# Substitutions in a minibinder against EF-hand calcium-binding domain-containing protein 11-like

The target is EF-hand calcium-binding domain-containing protein 11-like from Anthophila, possibly a single domain of it.

Target sequence: MKPNGIKDRASIAFNYADVDGRGSLSKREYKIAMTVVFGCRPNKTEVKQIFQSTERILYGEFESWVFKKSKKDDSYVNADLLFALLDKDHKGYLILDDFYSASKSVNLKVLPTIWQTMFKELDRYRKGYIDFYEFLRILPTT

Starting binder: MSKEEIKRIIKIAIALLLLLRKYFYQLIDRGSDPEEAEEIKSYIDLIYDQIEELEKELEEAEQ

Predicted starting complex, target first:
Amino acid sequence: MKPNGIKDRASIAFNYADVDGRGSLSKREYKIAMTVVFGCRPNKTEVKQIFQSTERILYGEFESWVFKKSKKDDSYVNADLLFALLDKDHKGYLILDDFYSASKSVNLKVLPTIWQTMFKELDRYRKGYIDFYEFLRILPTT
Amino acid sequence: MSKEEIKRIIKIAIALLLLLRKYFYQLIDRGSDPEEAEEIKSYIDLIYDQIEELEKELEEAEQ
Repeated sequence: MKPNGIKDRASIAFNYADVDGRGSLSKREYKIAMTVVFGCRPNKTEVKQIFQSTERILYGEFESWVFKKSKKDDSYVNADLLFALLDKDHKGYLILDDFYSASKSVNLKVLPTIWQTMFKELDRYRKGYIDFYEFLRILPTT
Repeated sequence: MSKEEIKRIIKIAIALLLLLRKYFYQLIDRGSDPEEAEEIKSYIDLIYDQIEELEKELEEAEQ
């Protein structure tokens, strides 16, 4: 059984963010969990509203927000833009060096072996590059 | 750094986050190396923190 359903993703993300195993999320933990679920940060106004009268939310409330957002998500994840930003040389495809360059641009201290392993897993046909259609499969499905 | 450069870097960080997120779910789906899954989770958290810092810098640059 693949954990592709939004309910499964909510459970996984909650457990990831609930570092103390409390069964609840702080404001910071909630923001991390939602980013893990949707691949984008939650709206600051939304977060402020949720936490204006409480410091933590339980799993049931978190799951409710996930379902609500998944049904009315007007996220503007523009695959063309993101692909073009990674593909700095405008080749029409991504190579491992593009990930090294991107990592350096954001000043990330991620081990190069992580990008190597990730690239190998994403490049399923072992072509040595990732095309735009493969990149689209990385993005959240609607 | 200029506002436009900060915005560009945030988008690059989001792209990297999406790639690591997909890889994380692939590891979970296979049920293979739990140590690697934990390591990927740590890098997702690191990118999240970096995006947060960049957004703070953007707010300062827009004022």

All structures and binding changes here are computed predictions, not measurements.

## Lys11 to Arg, Ile12 to Phe

Q: In the binder's first helix, Lys11 touches target Leu81 and Leu85, and Ile12 touches target Ala102 and Val106. What does enlarging both do?

A: The candidate is predicted to bind far worse. Arg11 loses target Leu81, while Phe12 trades target Ala102 for Leu85 and Ser105, suggesting the ring fits poorly.

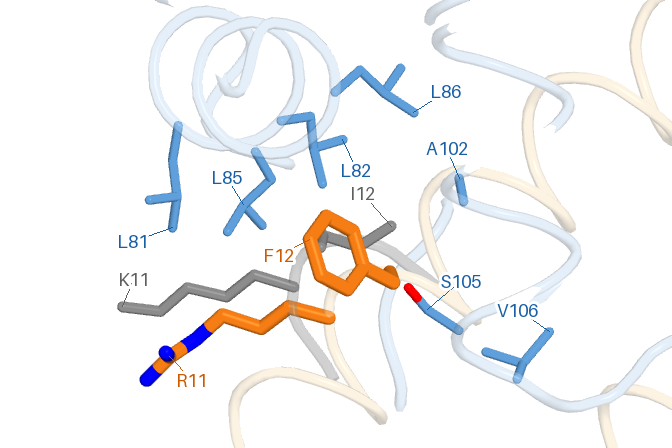
Lys11 to Arg and Ile12 to Phe, old side chains gray and new orange, with target Leu81, Leu85 and Val106 in blue. Dashes in these pictures mark polar contacts in a single prediction; only those that persist from model to model count as bonds in the text.

## Ile12 to Thr, Gln50 to Arg

Q: Second-helix Gln50 touches target Leu108 and hydrogen-bonds to the target's Val106 backbone. What if it becomes arginine while Ile12 shrinks to threonine?

A: Predicted binding is better, making this the current lead. Both keep their contacts, and binder Leu16 gains target Leu86 and Ser103. Closer seating may help, but neither substitution can be credited alone.

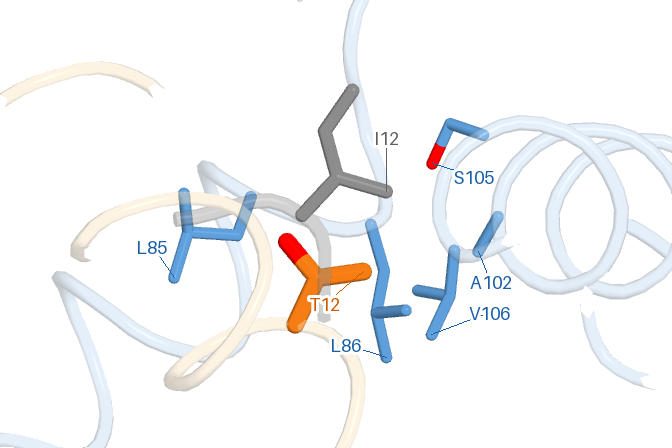
Ile12 to Thr, with target Ala102 and Val106.

## Leu46 to Phe, Glu59 to Tyr

Q: On the second helix, Leu46 meets target Lys109 and Glu59 meets target Lys44. Do aromatics suit these sites?

A: The pair is predicted to be harmful. Phe46 moves to target Asn107 and Leu108, and Tyr59 finds no lasting partner. The phenyl ring may sit awkwardly against this loop.

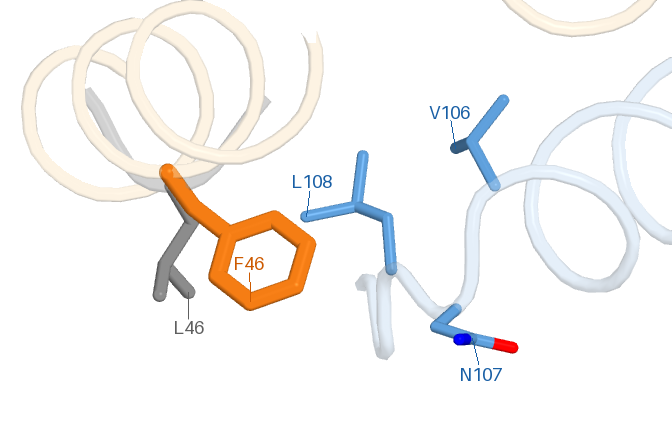
Leu46 to Phe, with target Asn107 and Leu108.

## Leu16 to Thr, Tyr48 to Trp

Q: First-helix Leu16 nestles among target Leu86, Ala102, Ser103 and Trp115; second-helix Tyr48 touches target Ile32. What follows from shrinking the former and enlarging the latter?

A: Predicted binding is much worse. Trp48 adds target Thr35 and Val36, but Thr16 keeps only target Trp115, probably leaving a hydrophobic pocket underfilled.

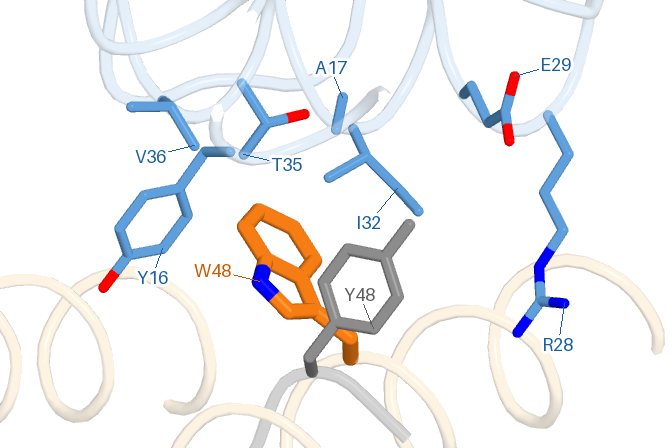
Tyr48 to Trp, with target Ile32, Thr35 and Val36.

## Glu55 to Arg, Glu59 to Ser

Q: Second-helix Glu55 grazes target Lys31, Thr35 and Arg41, and Glu59 meets target Lys44. Does replacing both acids matter?

A: It is predicted to be harmless, and the current lead stays. The binder shifts and neither replacement holds a contact, so these acids appear dispensable.

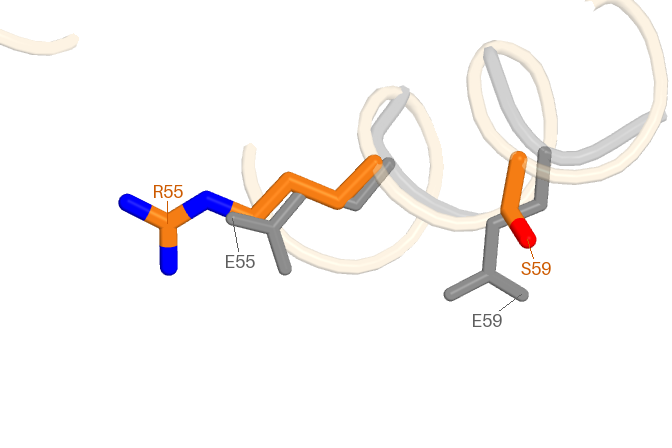
Glu55 to Arg and Glu59 to Ser, with no target residue near enough to draw.

## Leu17 to Asn, Leu46 to Val

Q: First-helix Leu17 brushes target Tyr16 and Val36, while Leu46 rests on target Lys109. How do an amide and a shorter branch fare?

A: Predicted binding is about the same, so neither is kept. Val46 still reaches target Lys109, and Asn17, without a steady partner, probably had little to lose.

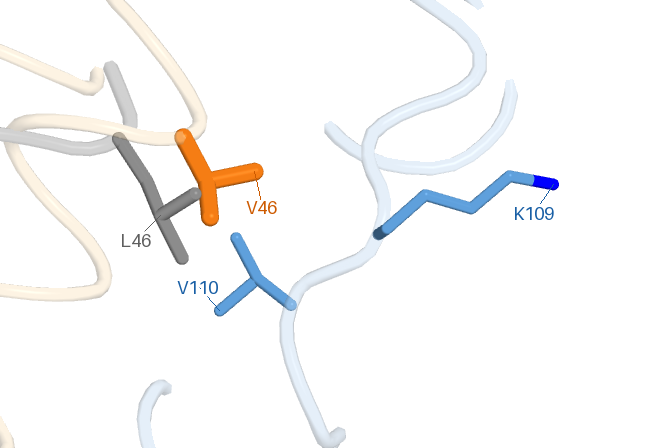
Leu46 to Val, with target Lys109 and Val110.

## Ile9 to Met, Gln26 to Met

Q: In the first helix, Ile9 touches target Val106, and Gln26 skims target Glu121 and Leu122. What do methionines bring?

A: They are predicted to be helpful and join the current lead. The binder shifts, with Met9 keeping target Val106 and Met26 settling against target Glu121. Flexible nonpolar chains may follow these surfaces more closely.

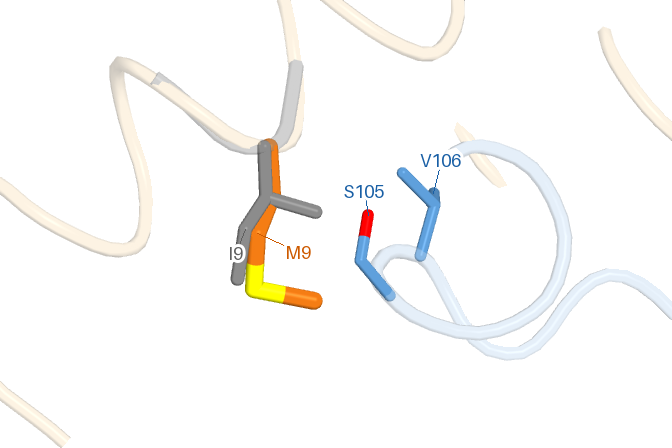
Ile9 to Met, with target Ser105 and Val106.

## Ala13 to Val, Leu16 to Ile

Q: First-helix Ala13 grazes target Val106, and Leu16 fills its pocket, now including target Leu108. What does branching near the backbone do?

A: It is predicted to be very harmful. Val13 gains firmer contact with target Val106, but Ile16 loses target Leu86. Thr16 lost it too, suggesting that leucine's shape matters.

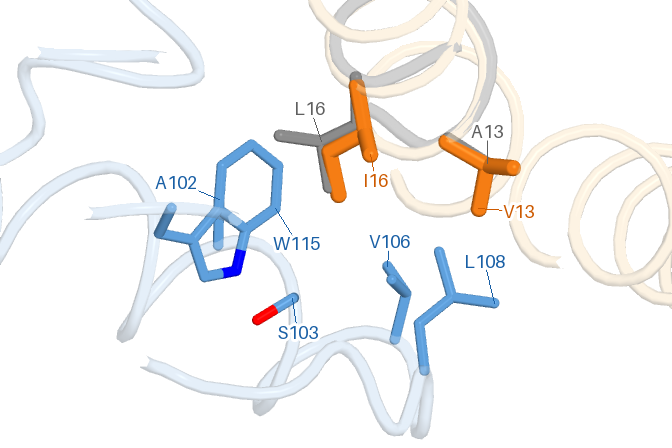
Ala13 to Val and Leu16 to Ile, with target Ala102, Val106 and Trp115.

## Leu20 to Ala, Leu46 to Ile

Q: First-helix Leu20 lies against target Met118, and Leu46 against target Lys109. What if one is trimmed and the other reshaped?

A: The candidate is predicted to bind worse. Ala20 keeps target Met118, but binder Leu19 loses it, and Ile46 switches to target Val110. Thinner packing around the methionine may contribute.

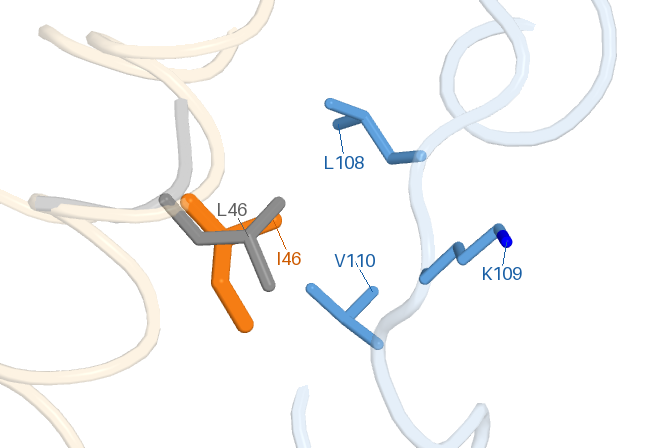
Leu46 to Ile, with target Lys109 and Val110.

## Tyr23 to His, Arg30 to Lys

Q: First-helix Tyr23 covers target Thr117, Met118 and Glu121, and Arg30 forms a salt bridge with that glutamate. Can similar residues stand in?

A: The exchange is predicted to be harmless, though it is not kept. Both preserve their contacts, and His23 adds a hydrogen bond to target Glu121. A ring and a positive charge seem sufficient.

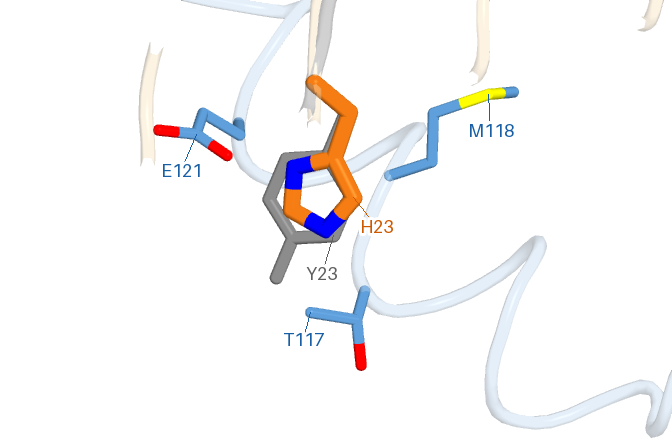
Tyr23 to His, with target Thr117, Met118 and Glu121.

## Ile14 to Asp, Ile40 to Leu

Q: First-helix Ile14 has no steady partner; second-helix Ile40 touches target Ile114. How do an acid and an isomer fare?

A: Predicted binding is worse, although Asp14 forms a salt bridge with target Arg41 and Leu40 keeps its contact. Stripping water from the acid may cost more than the bridge returns.

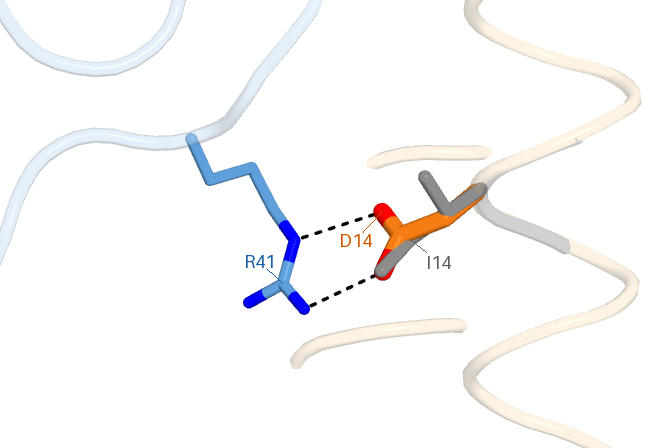
Ile14 to Asp, with target Arg41.

## Tyr23 to Glu, Glu55 to Tyr

Q: Binder Tyr23 covers target Thr117, Met118 and Glu121, while binder Glu55 now lacks a partner. What if they swap side chains?

A: The swap is predicted to be strongly harmful. Tyr55 reaches target Arg41, but Glu23 retains only target Met118. Lost ring packing and repulsion from target Glu121 are plausible causes.

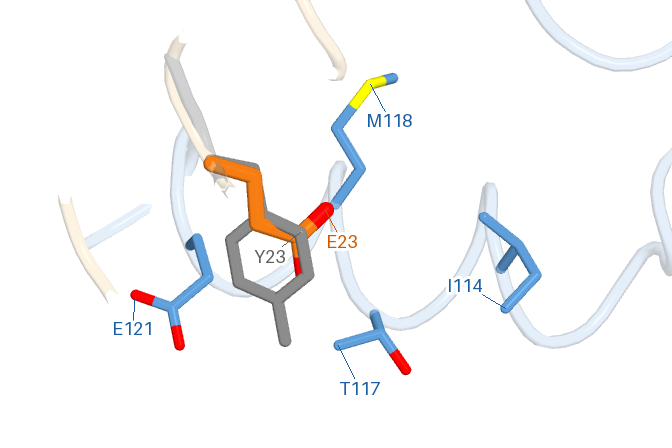
Tyr23 to Glu, with target Thr117, Met118 and Glu121.

## Ile6 to Leu, Leu20 to Ala, Ile40 to Val

Q: First-helix Ile6 makes no lasting contact, Leu20 touches target Met118, and Ile40 touches target Ile114. What does this lighter combination do?

A: It is predicted to bind worse. Leu6 stays unengaged, and Ala20 and Val40 only graze their partners. Both candidates carrying Ala20 suffer, suggesting that position needs bulk.

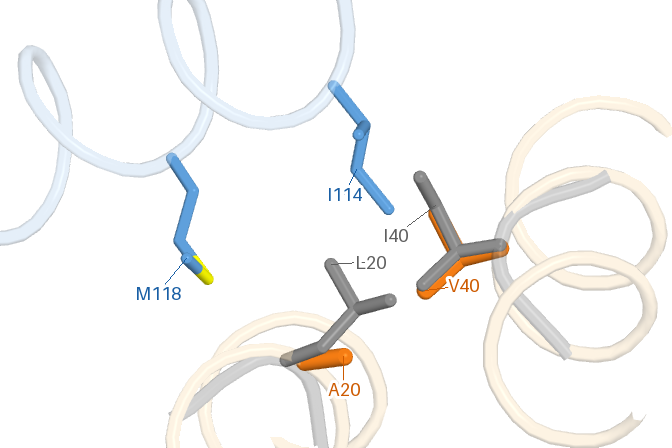
Leu20 to Ala and Ile40 to Val, with target Ile114 and Met118.

## Arg8 to Tyr, Thr12 to Leu

Q: First-helix Arg8 brushes target Leu85, and Thr12 touches target Ala102 and Val106. What does more hydrophobic surface do?

A: Predicted binding is essentially unchanged, and the current lead stays. Tyr8 rests on target Leu85, and Leu12 adds target Leu85 and Leu86. The contacts do not explain why nothing is gained.

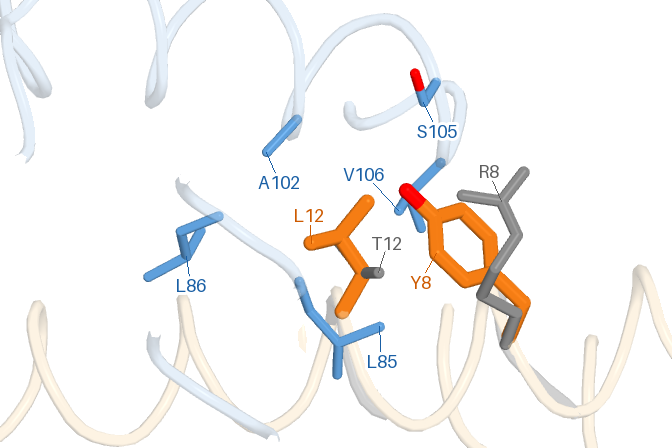
Arg8 to Tyr and Thr12 to Leu, with target Leu85, Leu86 and Val106.

## Leu46 to Asn, Ile47 to Arg

Q: Second-helix Leu46 touches target Lys109, and Ile47 touches target Leu108 and Val110. How does this loop receive polar replacements?

A: The candidate is predicted to bind far worse. The binder shifts and Asn46 disengages. Arg47 hydrogen-bonds to the target's Leu108 backbone but trades target Val110 for Lys109, probably sacrificing nonpolar packing while bringing like charges together.

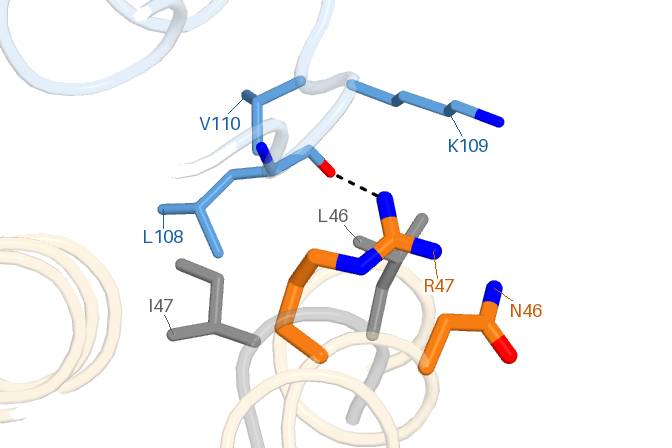
Leu46 to Asn and Ile47 to Arg, with target Leu108, Lys109 and Val110.

## Lys7 to Arg, Glu62 to Asp

Q: Lys7 and Glu62, near opposite ends of the binder chain, hold no target contacts. Do charge-preserving substitutions matter?

A: They are predicted to be harmless and are not kept. Neither replacement engages the target, which likely explains the indifference.

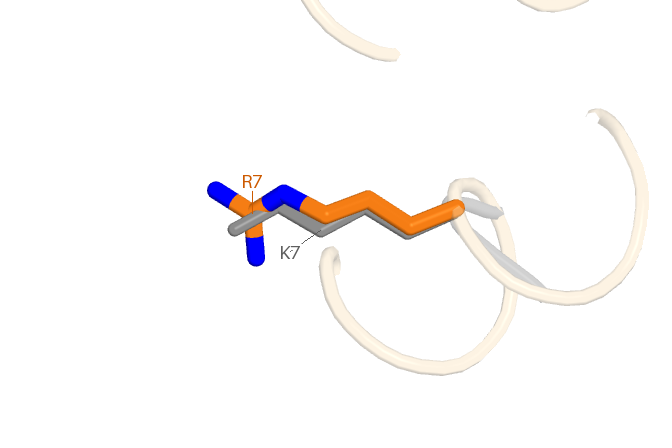
Lys7 to Arg, with no target residue near enough to draw.

## Arg50 to Phe, Leu54 to Trp

Q: Second-helix Arg50 touches target Leu108 and hydrogen-bonds to the target's Val106 backbone; binder Leu54 has no steady partner. What do aromatics change?

A: They are predicted to be harmful. Trp54 remains unengaged, and Phe50 touches both target residues without the hydrogen bond, whose loss may be responsible.

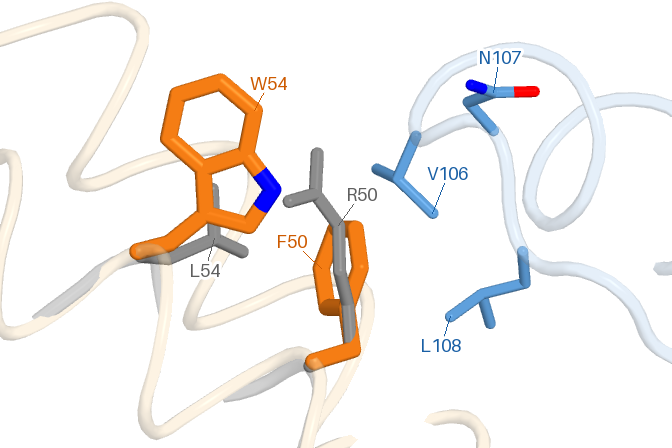
Arg50 to Phe and Leu54 to Trp, with target Val106 and Leu108.

## Lys11 to Leu, Ala13 to Thr, Tyr43 to His

Q: Binder Lys11 touches target Leu81 and Leu85, Ala13 grazes target Val106, and second-helix Tyr43 covers target Val110, Leu111 and Ile114. How do their replacements fare?

A: The candidate is predicted to bind better and becomes the current lead. As the binder shifts, Leu11 meets target Leu82 and Leu85, Thr13 skims target Val106 and Leu108, and His43 keeps tyrosine's partners. Leucine among leucines plausibly helps, though its effect is not isolated.

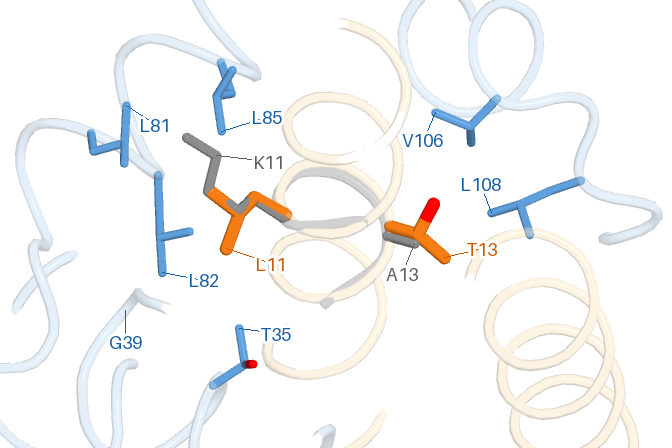
Lys11 to Leu and Ala13 to Thr, with target Leu82, Leu85 and Val106.

## What this target wants

The best design, predicted to bind far better than the start, carries Ile9 to Met, Lys11 to Leu, Ile12 to Thr, Ala13 to Thr, Gln26 to Met, Tyr43 to His and Gln50 to Arg.

Final binder: MSKEEIKRMILTTIALLLLLRKYFYMLIDRGSDPEEAEEIKSHIDLIYDRIEELEKELEEAEQ

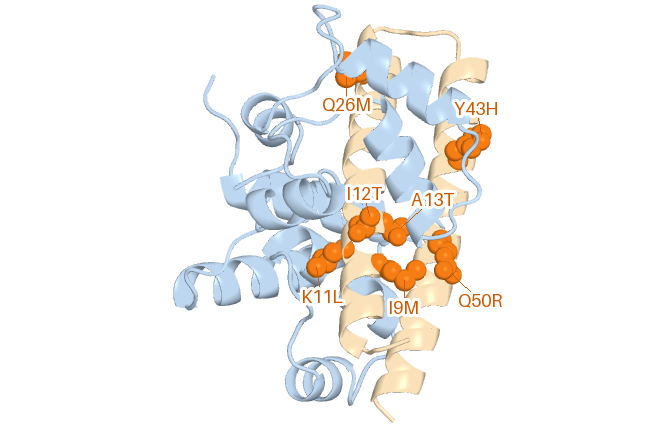
The final complex, with the target pale blue, the binder pale orange and substituted side chains as orange spheres.

The predictions favor a largely hydrophobic first helix. Binder Leu11 and Ala15 face the target's leucines, Leu16 reaches target Leu86, Phe99 and Trp115, Leu19 lies among target Met118, Phe135 and Ile138, and Leu20 covers target Ile114 and Met118. Methionine suits binder positions 9 and 26, and threonine or leucine suits 12. Near target Glu121, they favor a ring at binder position 23 and a positive charge at 30.

On the second helix, they favor a ring at 43, aliphatic residues such as Leu46 and Ile47, and a hydrogen-bond donor at 50.

Because substitutions come in groups, individual blame is inferred. Still, the predictions argue against phenylalanine at binder positions 12, 46 and 50, acids at 14 and 23, threonine or isoleucine at 16, alanine at 20, and a polar pair at 46 and 47.